Side-chain choices in a nanobody against RimI

Our target is RimI, a bacterial enzyme that acetylates ribosomal protein S18. The site we are looking at centres on the end of a helix and the acidic loop that follows it.

Here is the target sequence: MTAIQLAQPRDAEAIAAFANGSFTHTFGHIYDPADLSTFLAGWNPPERVRAQIASDDHDVALVRNEAGAILGYIKMGPVDFELPAEQPTDNAVELHQLYVAEAAKGTGVAVALMEWGIAWARERASILYLTVFTENDRAQAFYRRYGFYDVGRNEFRVGNHIDEDRFFRLDL

And here is the starting nanobody: QLQLVESGGGLVQAGGSLRLSCTASGSTGSMGWFRQGPGKEREFVAVIRRSNGRTYYVDSVKGRFTISRDNAKNTLYLQMNSLKSEDTAVYYCAAMGLGSDYFDYWGKGTRVTVSS

Modelled complex:
């Protein structure tokens, strides 16, 4: 029983906190604490989240439990990264973020958000891009089930730490 | 260089109505109203998207305020009904540039005073 809701400006603080908590839980052990703290402060500050909810070309959707706690969210928008030269950017959109609470993994929340994001993309473009950490085998397997395929290397930076991501593409 | 000019503020009795206007010097993305009451931080009031007209409101004004826009005239409106003393504030028009996801442009504000 997974109900998708469009985020509202009043959700910005909760989304920002959820995003920071999810990133820290998944990746926090990799980074120097000072680098992580600096990254998180600039990554999803609530006023930026609020503006993105209001913007013309992004949409943010979420799932809550009955108590009102966020179980997961997805942010969709325009392509905001530099793709390999052969990859088209016209008629393309990006899945910017998809995070699901640890307690909600395996419950269908990720599937519901992903299907919502793909439907969103089909209304707007013929190509959907995302990036995924090279060593995140579970996320890569999840995306491949929807037909995403690897189209090149990307760098992801947290402070002075540089990680390798992969560009994944879905033809819509 | 985008300029926003508000008008329509003034003194009004509780329960009354006012209509604010904001004219932009050029095309914008989303536009909105923010307000700052005495001794308070600026707060979000309402926003309207350019492309699909979708609106959002802060809970305290929902049902009483209506945001609208006329894209041909680059003009934003706020119809404020059933005004309360807590609505007293300087109201600021804000706009995103085309393709932007930030409110980069702000007007100087128009004062609304609601007396009992």
């Amino acid at each position: 029983m997974t109900a998708i809701q469009l985020a509202q400006p009043r959700d910005a603080e909760a989304i920002a906190a959820f995003a920071n908590g999810s990133f820290t839980h998944t990746f926090g052990h990799i980074y120097d604490p000072a680098d992580l703290s600096t990254f998180l402060a600039g990554w999803n500050p609530p006023e930026r989240v609020r503006a993105q909810i209001a913007s013309d070309d992004h949409d943010v959707a979420l799932v809550r439990n009955e108590a009102g706690a966020i179980l997961g969210y997805i942010k969709m928008g325009p392509v905001d990264f530099e793709l390999p030269a052969e990859q088209p950017t016209d008629n393309a959109v990006e899945l910017h973020q998809l995070y699901v609470a640890e307690a909600a993994k395996g419950t269908g929340v990720a599937v519901a958000l992903m299907e919502w994001g793909i439907a969103w993309a089909r209304e707007r473009a013929s190509i959907l891009y995302l990036t995924v950490f090279t060593e995140n085998d579970r996320a890569q397997a999840f995306y491949r089930r929807y037909g995403f395929y690897d189209v090149g290397r990307n760098e992801f930076r947290v402070g002075n730490h540089i990680d390798e991501d992969r560009f994944f593409r879905l033809d819509l | 260089q985008l300029q926003l000019v508000e008008s329509g503020g003034g003194l009004v009795q509780a329960g009354g109505s006012l209509r604010l206007s904001c004219t932009a010097s050029g095309s914008t993305g989303s536009m909105g109203w923010f307000r700052q009451g005495p001794g308070k931080e600026r707060e979000f009031v309402a926003v309207i998207r350019r492309s699909n007209g979708r609106t959002y409101y802060v809970d305290s004004v929902k049902g009483r305020f209506t945001i609208s826009r006329d894209n041909a005239k680059n003009t934003l409106y706020l119809q404020m009904n059933s005004l309360k003393s807590e609505d007293t504030a300087v109201y600021y028009c804000a706009a995103m540039g085309l393709g932007s996801d930030y409110f980069d442009y702000w007007g100087k504000g128009t004062r609304v005073t609601v007396s009992s």

Numbering runs sequentially along each chain, not by an antibody scheme. On the target, the helical stretch runs from Glu47 to Ala54 and the loop from Ser55 to His58, leading into a strand at Asp59, with Pro9 and Arg10 nearby. Nothing here has been measured: structures and effects on binding are all a model's predictions. We compare each candidate with the reference, the best design so far.

We begin with R54Y, and predicted affinity is lower. The binder's Arg54 forms a salt bridge with target Asp59, whereas tyrosine finds no lasting partner. A new hydrogen bond from the binder's Ser100 backbone to target Ser55 apparently cannot make up for it.

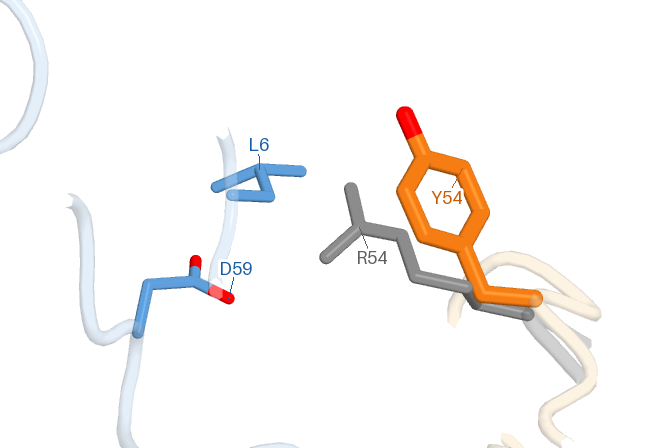
R54Y is shown with the old side chain in gray, the new one in orange, and target Leu6 and Asp59 in blue. Here and below, any dashes link polar atoms that lie close in one sampled model; the text counts only contacts that most of the models share.

D101L is far inferior by the score. The binder's Asp101 hydrogen-bonds to target Gln52 and rests against it and His58. Leucine is similar in size but cannot make that bond, which may be why the model finds no reliable placement for this candidate.

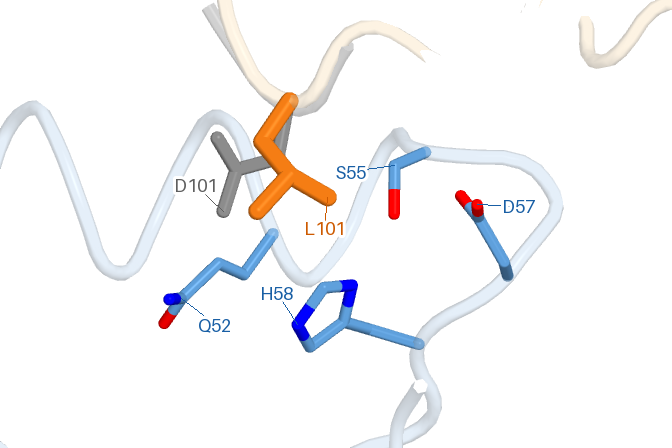
D101L appears with target Gln52, Ser55, Asp57 and His58.

With S100Y, we expect a weaker binder. The original serine only grazes target Ser55, yet with tyrosine the binding geometry becomes uncertain. There is little contact to lose, so perhaps the binder's loop accommodates a large ring poorly.

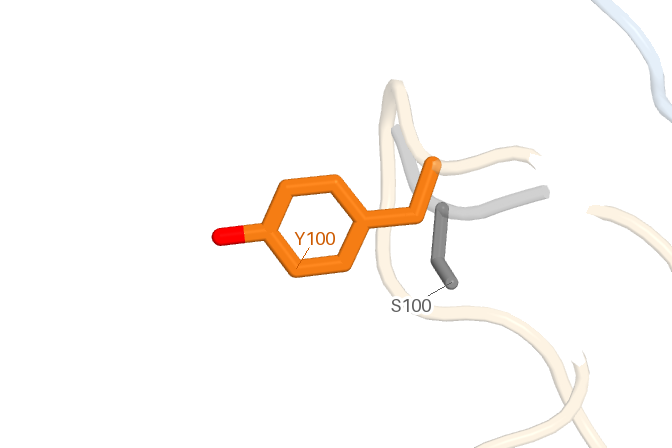
S100Y is shown with no target residue close enough to draw.

S100D, at the same position, leaves predicted affinity about the same. Aspartate brushes target Ser55 just as serine does, and its charge finds no partner. We keep the serine.

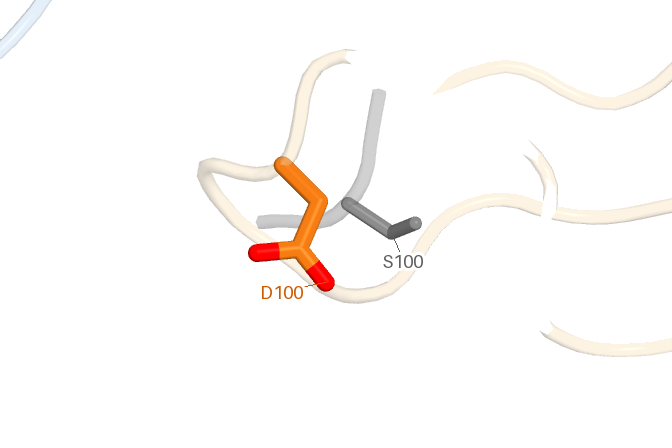
S100D appears with no target residue in drawing range.

Next is S30K, for which predicted affinity is far lower. The binder's Ser30 hydrogen-bonds to the backbone of target Ala54, at the helix end. Such a short side chain implies a close approach, probably too close for lysine, and no convincing complex emerges.

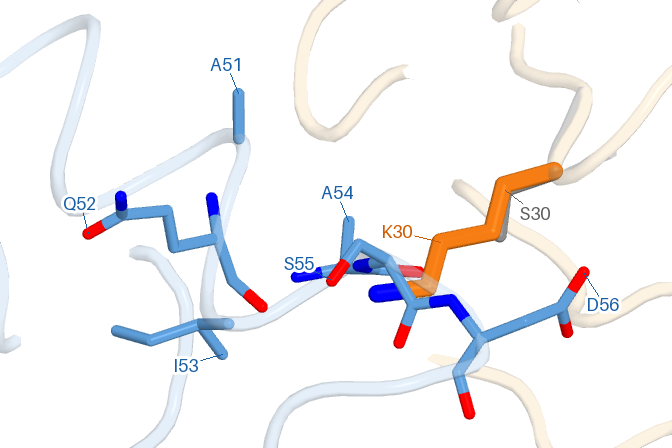
S30K is laid onto the reference pose, beside target Ala51 through Asp56.

The R49T candidate is expected to be a much weaker binder. The binder's Arg49 hydrogen-bonds to the backbone of target Ile53, Ser55 and His58, lies against Ser55 and Asp56, and forms a salt bridge with Asp59. Threonine has neither the reach nor the charge, a likely reason the model cannot settle on an arrangement.

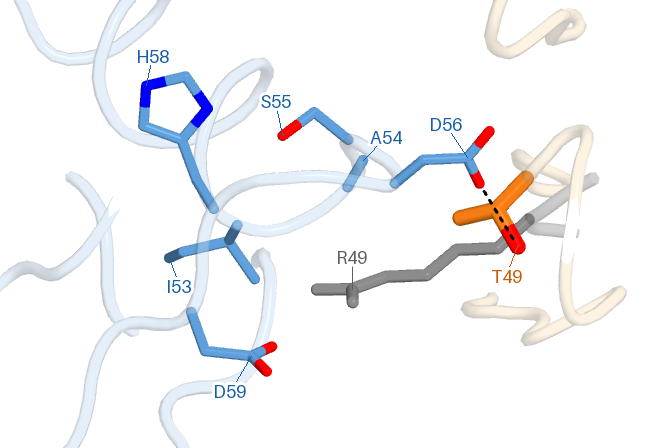
R49T is shown among target Ile53, Ser55, Asp56, His58 and Asp59.

V47W is inferior by the score. The binder's Val47 makes a nonpolar contact with target Ala54. Tryptophan is also hydrophobic, but it may be too bulky for this space, and its placement is uncertain.

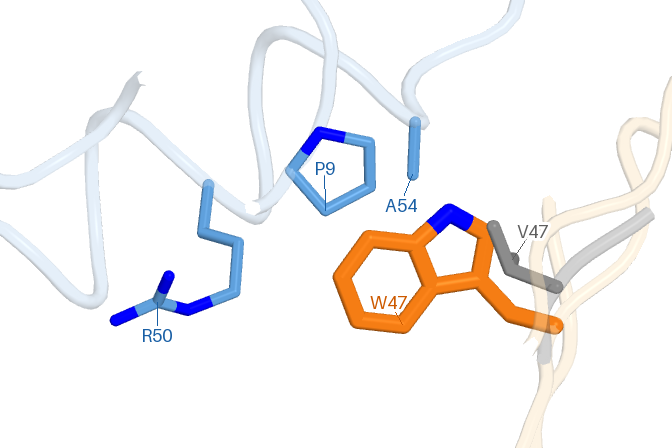
V47W appears with target Pro9, Arg50 and Ala54.

Returning to binder position 30, S30Y gives far lower predicted affinity. Serine's bond to the target Ala54 backbone gives way to an unresolved interface. Tyrosine keeps a hydroxyl but holds it much farther out, so together with lysine it suggests a size limit.

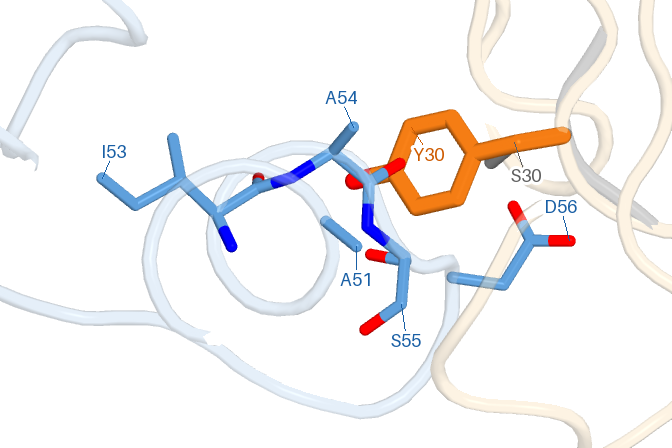
S30Y is overlaid on the reference pose, near target Ala51 and Ile53 through Asp56.

For D101Y, the expectation is a weaker binder. No dependable contacts replace those of aspartate with target Gln52 and His58. The penalty is smaller than for leucine, which the contacts do not explain, but both results point toward a compact acidic residue.

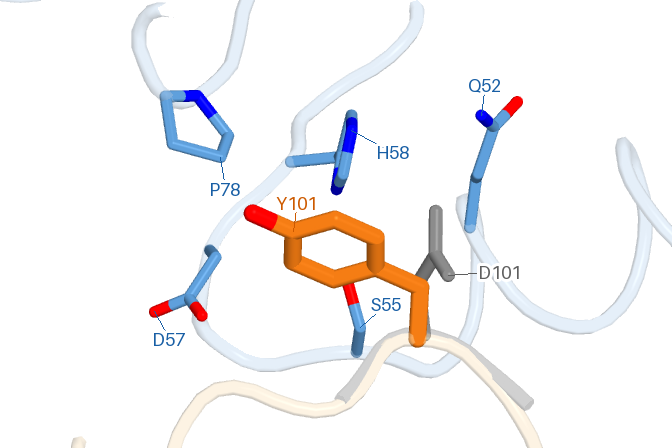
D101Y is drawn with target Gln52, Ser55, Asp57, His58 and Pro78.

By the score, G99R is far inferior. The binder's Gly99 just skims target Asp57, so arginine might seem to offer a salt bridge, but the model cannot place this candidate with confidence. The loop may need glycine's small size or backbone freedom.

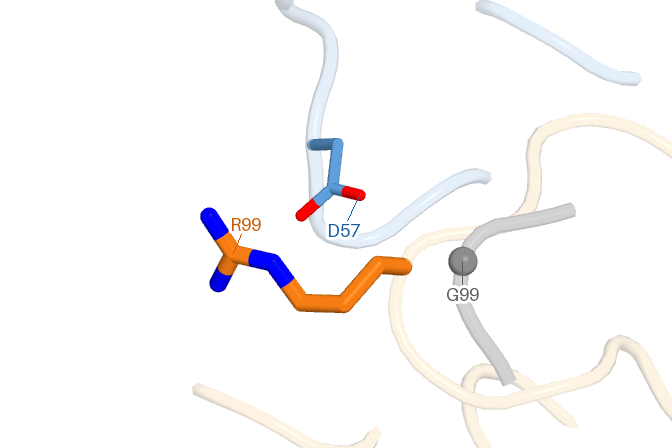
G99R is shown beside target Asp57.

R49K comes out about level with the reference. Lysine keeps the salt bridge to target Asp59 and the bonds to the Ile53 and Ser55 backbone. It loses the His58 bond and leans on Ala54 in place of Asp56. A long, positive side chain seems sufficient in this setting, though the starting design remains our reference.

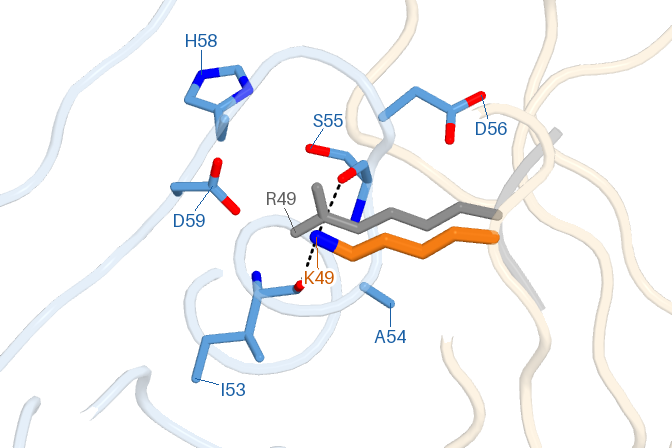
R49K appears with target Ile53 through Asp56, His58 and Asp59.

With S51K, predicted affinity is far higher. The binder's Ser51 hydrogen-bonds to target Asp56 through both backbone and side chain. Lysine gives up the side-chain bond, keeps the backbone bond and the packing, and reaches target Asp57 to form a salt bridge. That pairing with the acidic loop probably explains the gain, and this candidate becomes the reference.

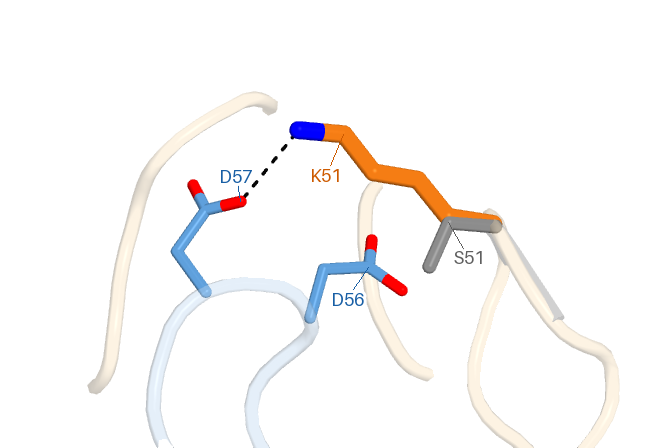
S51K is shown with target Asp56 and Asp57.

Adding V47L gives a candidate that is superior by the score. Leucine keeps valine's contact with target Ala54 and extends to Pro9, apparently filling the space without tryptophan's bulk. Its neighbours adjust too. The binder's Tyr56 trades packing against target Gln8 and Ile53 for contact with Ala54 and a hydrogen bond to the Ile53 backbone, while the binder's Met96 loses touch with Ala54. We carry V47L/S51K forward.

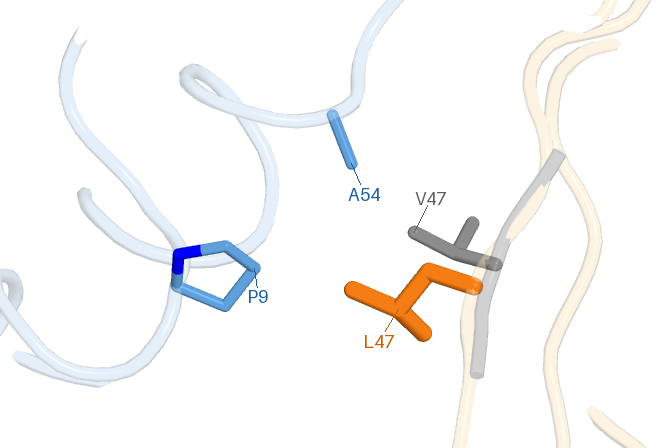
V47L is drawn with target Pro9 and Ala54.

On that background, S100G is expected to be a stronger binder, and the mutation joins the reference. Glycine, like serine, hardly meets target Ser55, so the contacts do not explain the result. It may let the loop bend more comfortably.

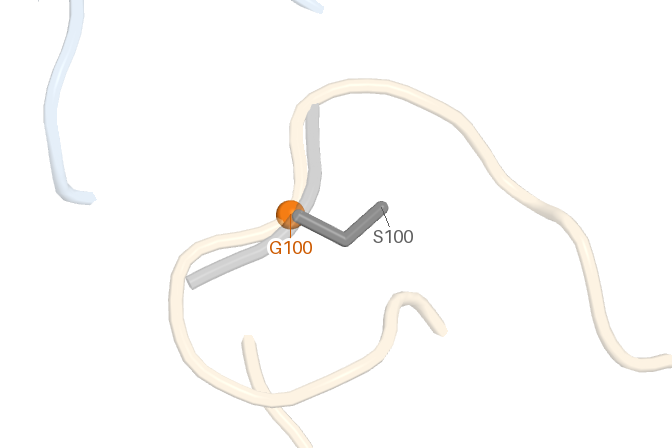
S100G is shown with no target residue near enough to include.

Now R49K is applied to the updated reference, and predicted affinity is lower. Lysine retains the salt bridge to target Asp59, the packing against Ala54 and Ser55, and the bond to the Ser55 backbone. This time, however, it loses arginine's bond to Ile53 as well as the one to His58. That may be why a mutation that was neutral earlier has a cost here, and we keep arginine.

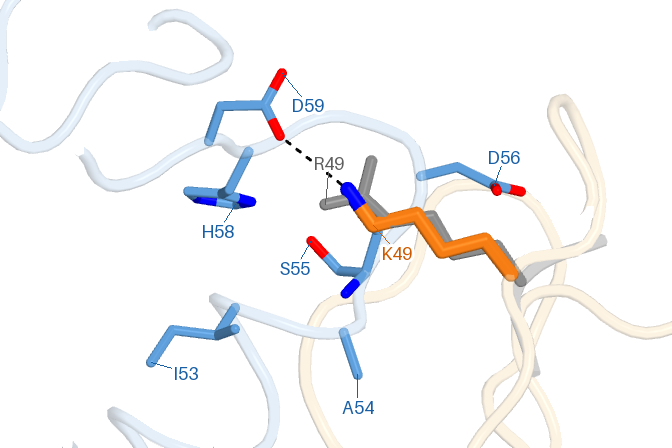
R49K is seen again with target Ile53 through Asp56, His58 and Asp59.

M96W is far inferior to the reference by the score. The binder's Met96 lies against target Ala51 and Ser55, where a flexible chain can follow the surface. A rigid indole ring probably cannot, and the model offers no trustworthy complex.

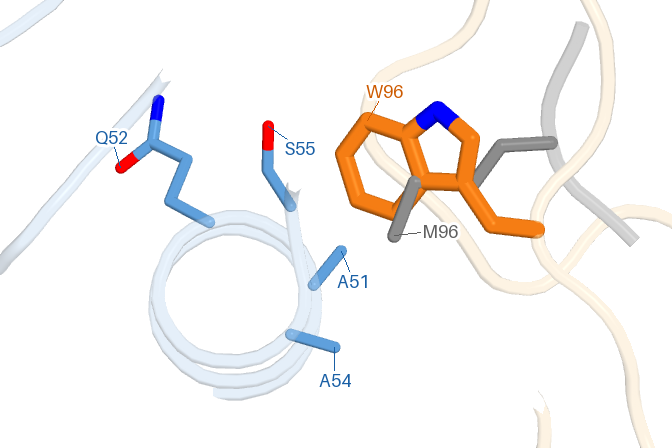
M96W appears with target Ala51, Gln52, Ala54 and Ser55.

The best design overall is therefore V47L/S51K/S100G, with a confidently modelled interface and far higher predicted affinity than the start.

Its sequence is: QLQLVESGGGLVQAGGSLRLSCTASGSTGSMGWFRQGPGKEREFVALIRRKNGRTYYVDSVKGRFTISRDNAKNTLYLQMNSLKSEDTAVYYCAAMGLGGDYFDYWGKGTRVTVSS

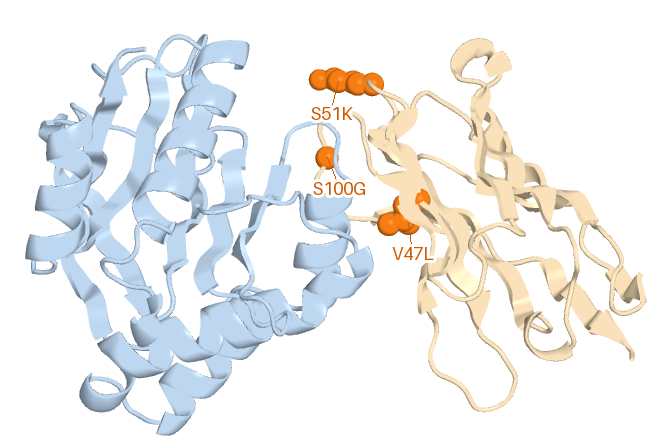
The final complex shows the target in pale blue and the binder in pale orange, with the side chains changed by V47L/S51K/S100G as orange spheres.

So what does this target want? Around its acidic loop, the predictions favor long, positive binder side chains: Lys51 for target Asp57, and Arg49 and Arg54 for target Asp59, with Arg49 also bonding to the target backbone. Against target Pro9, Ala51 and Ala54, they favor medium-sized hydrophobic residues, the binder's Leu47 and Met96, supported by its Phe44 and Tyr56. They also favor short polar residues at binder positions 30 and 101: serine for the target Ala54 backbone, and aspartate for target Gln52 and, in the final model, Arg48. Glycine fares best among the residues tried at binder positions 99 and 100.

The predictions argue against large aromatic rings at binder positions 30, 47, 96, 100 and 101, and against removing the charges at 49, 54 and 101. They also disfavor long, positive side chains at 30 and 99, so even beside an acidic loop, added charge seems to help only where it has room to fit and a partner within reach.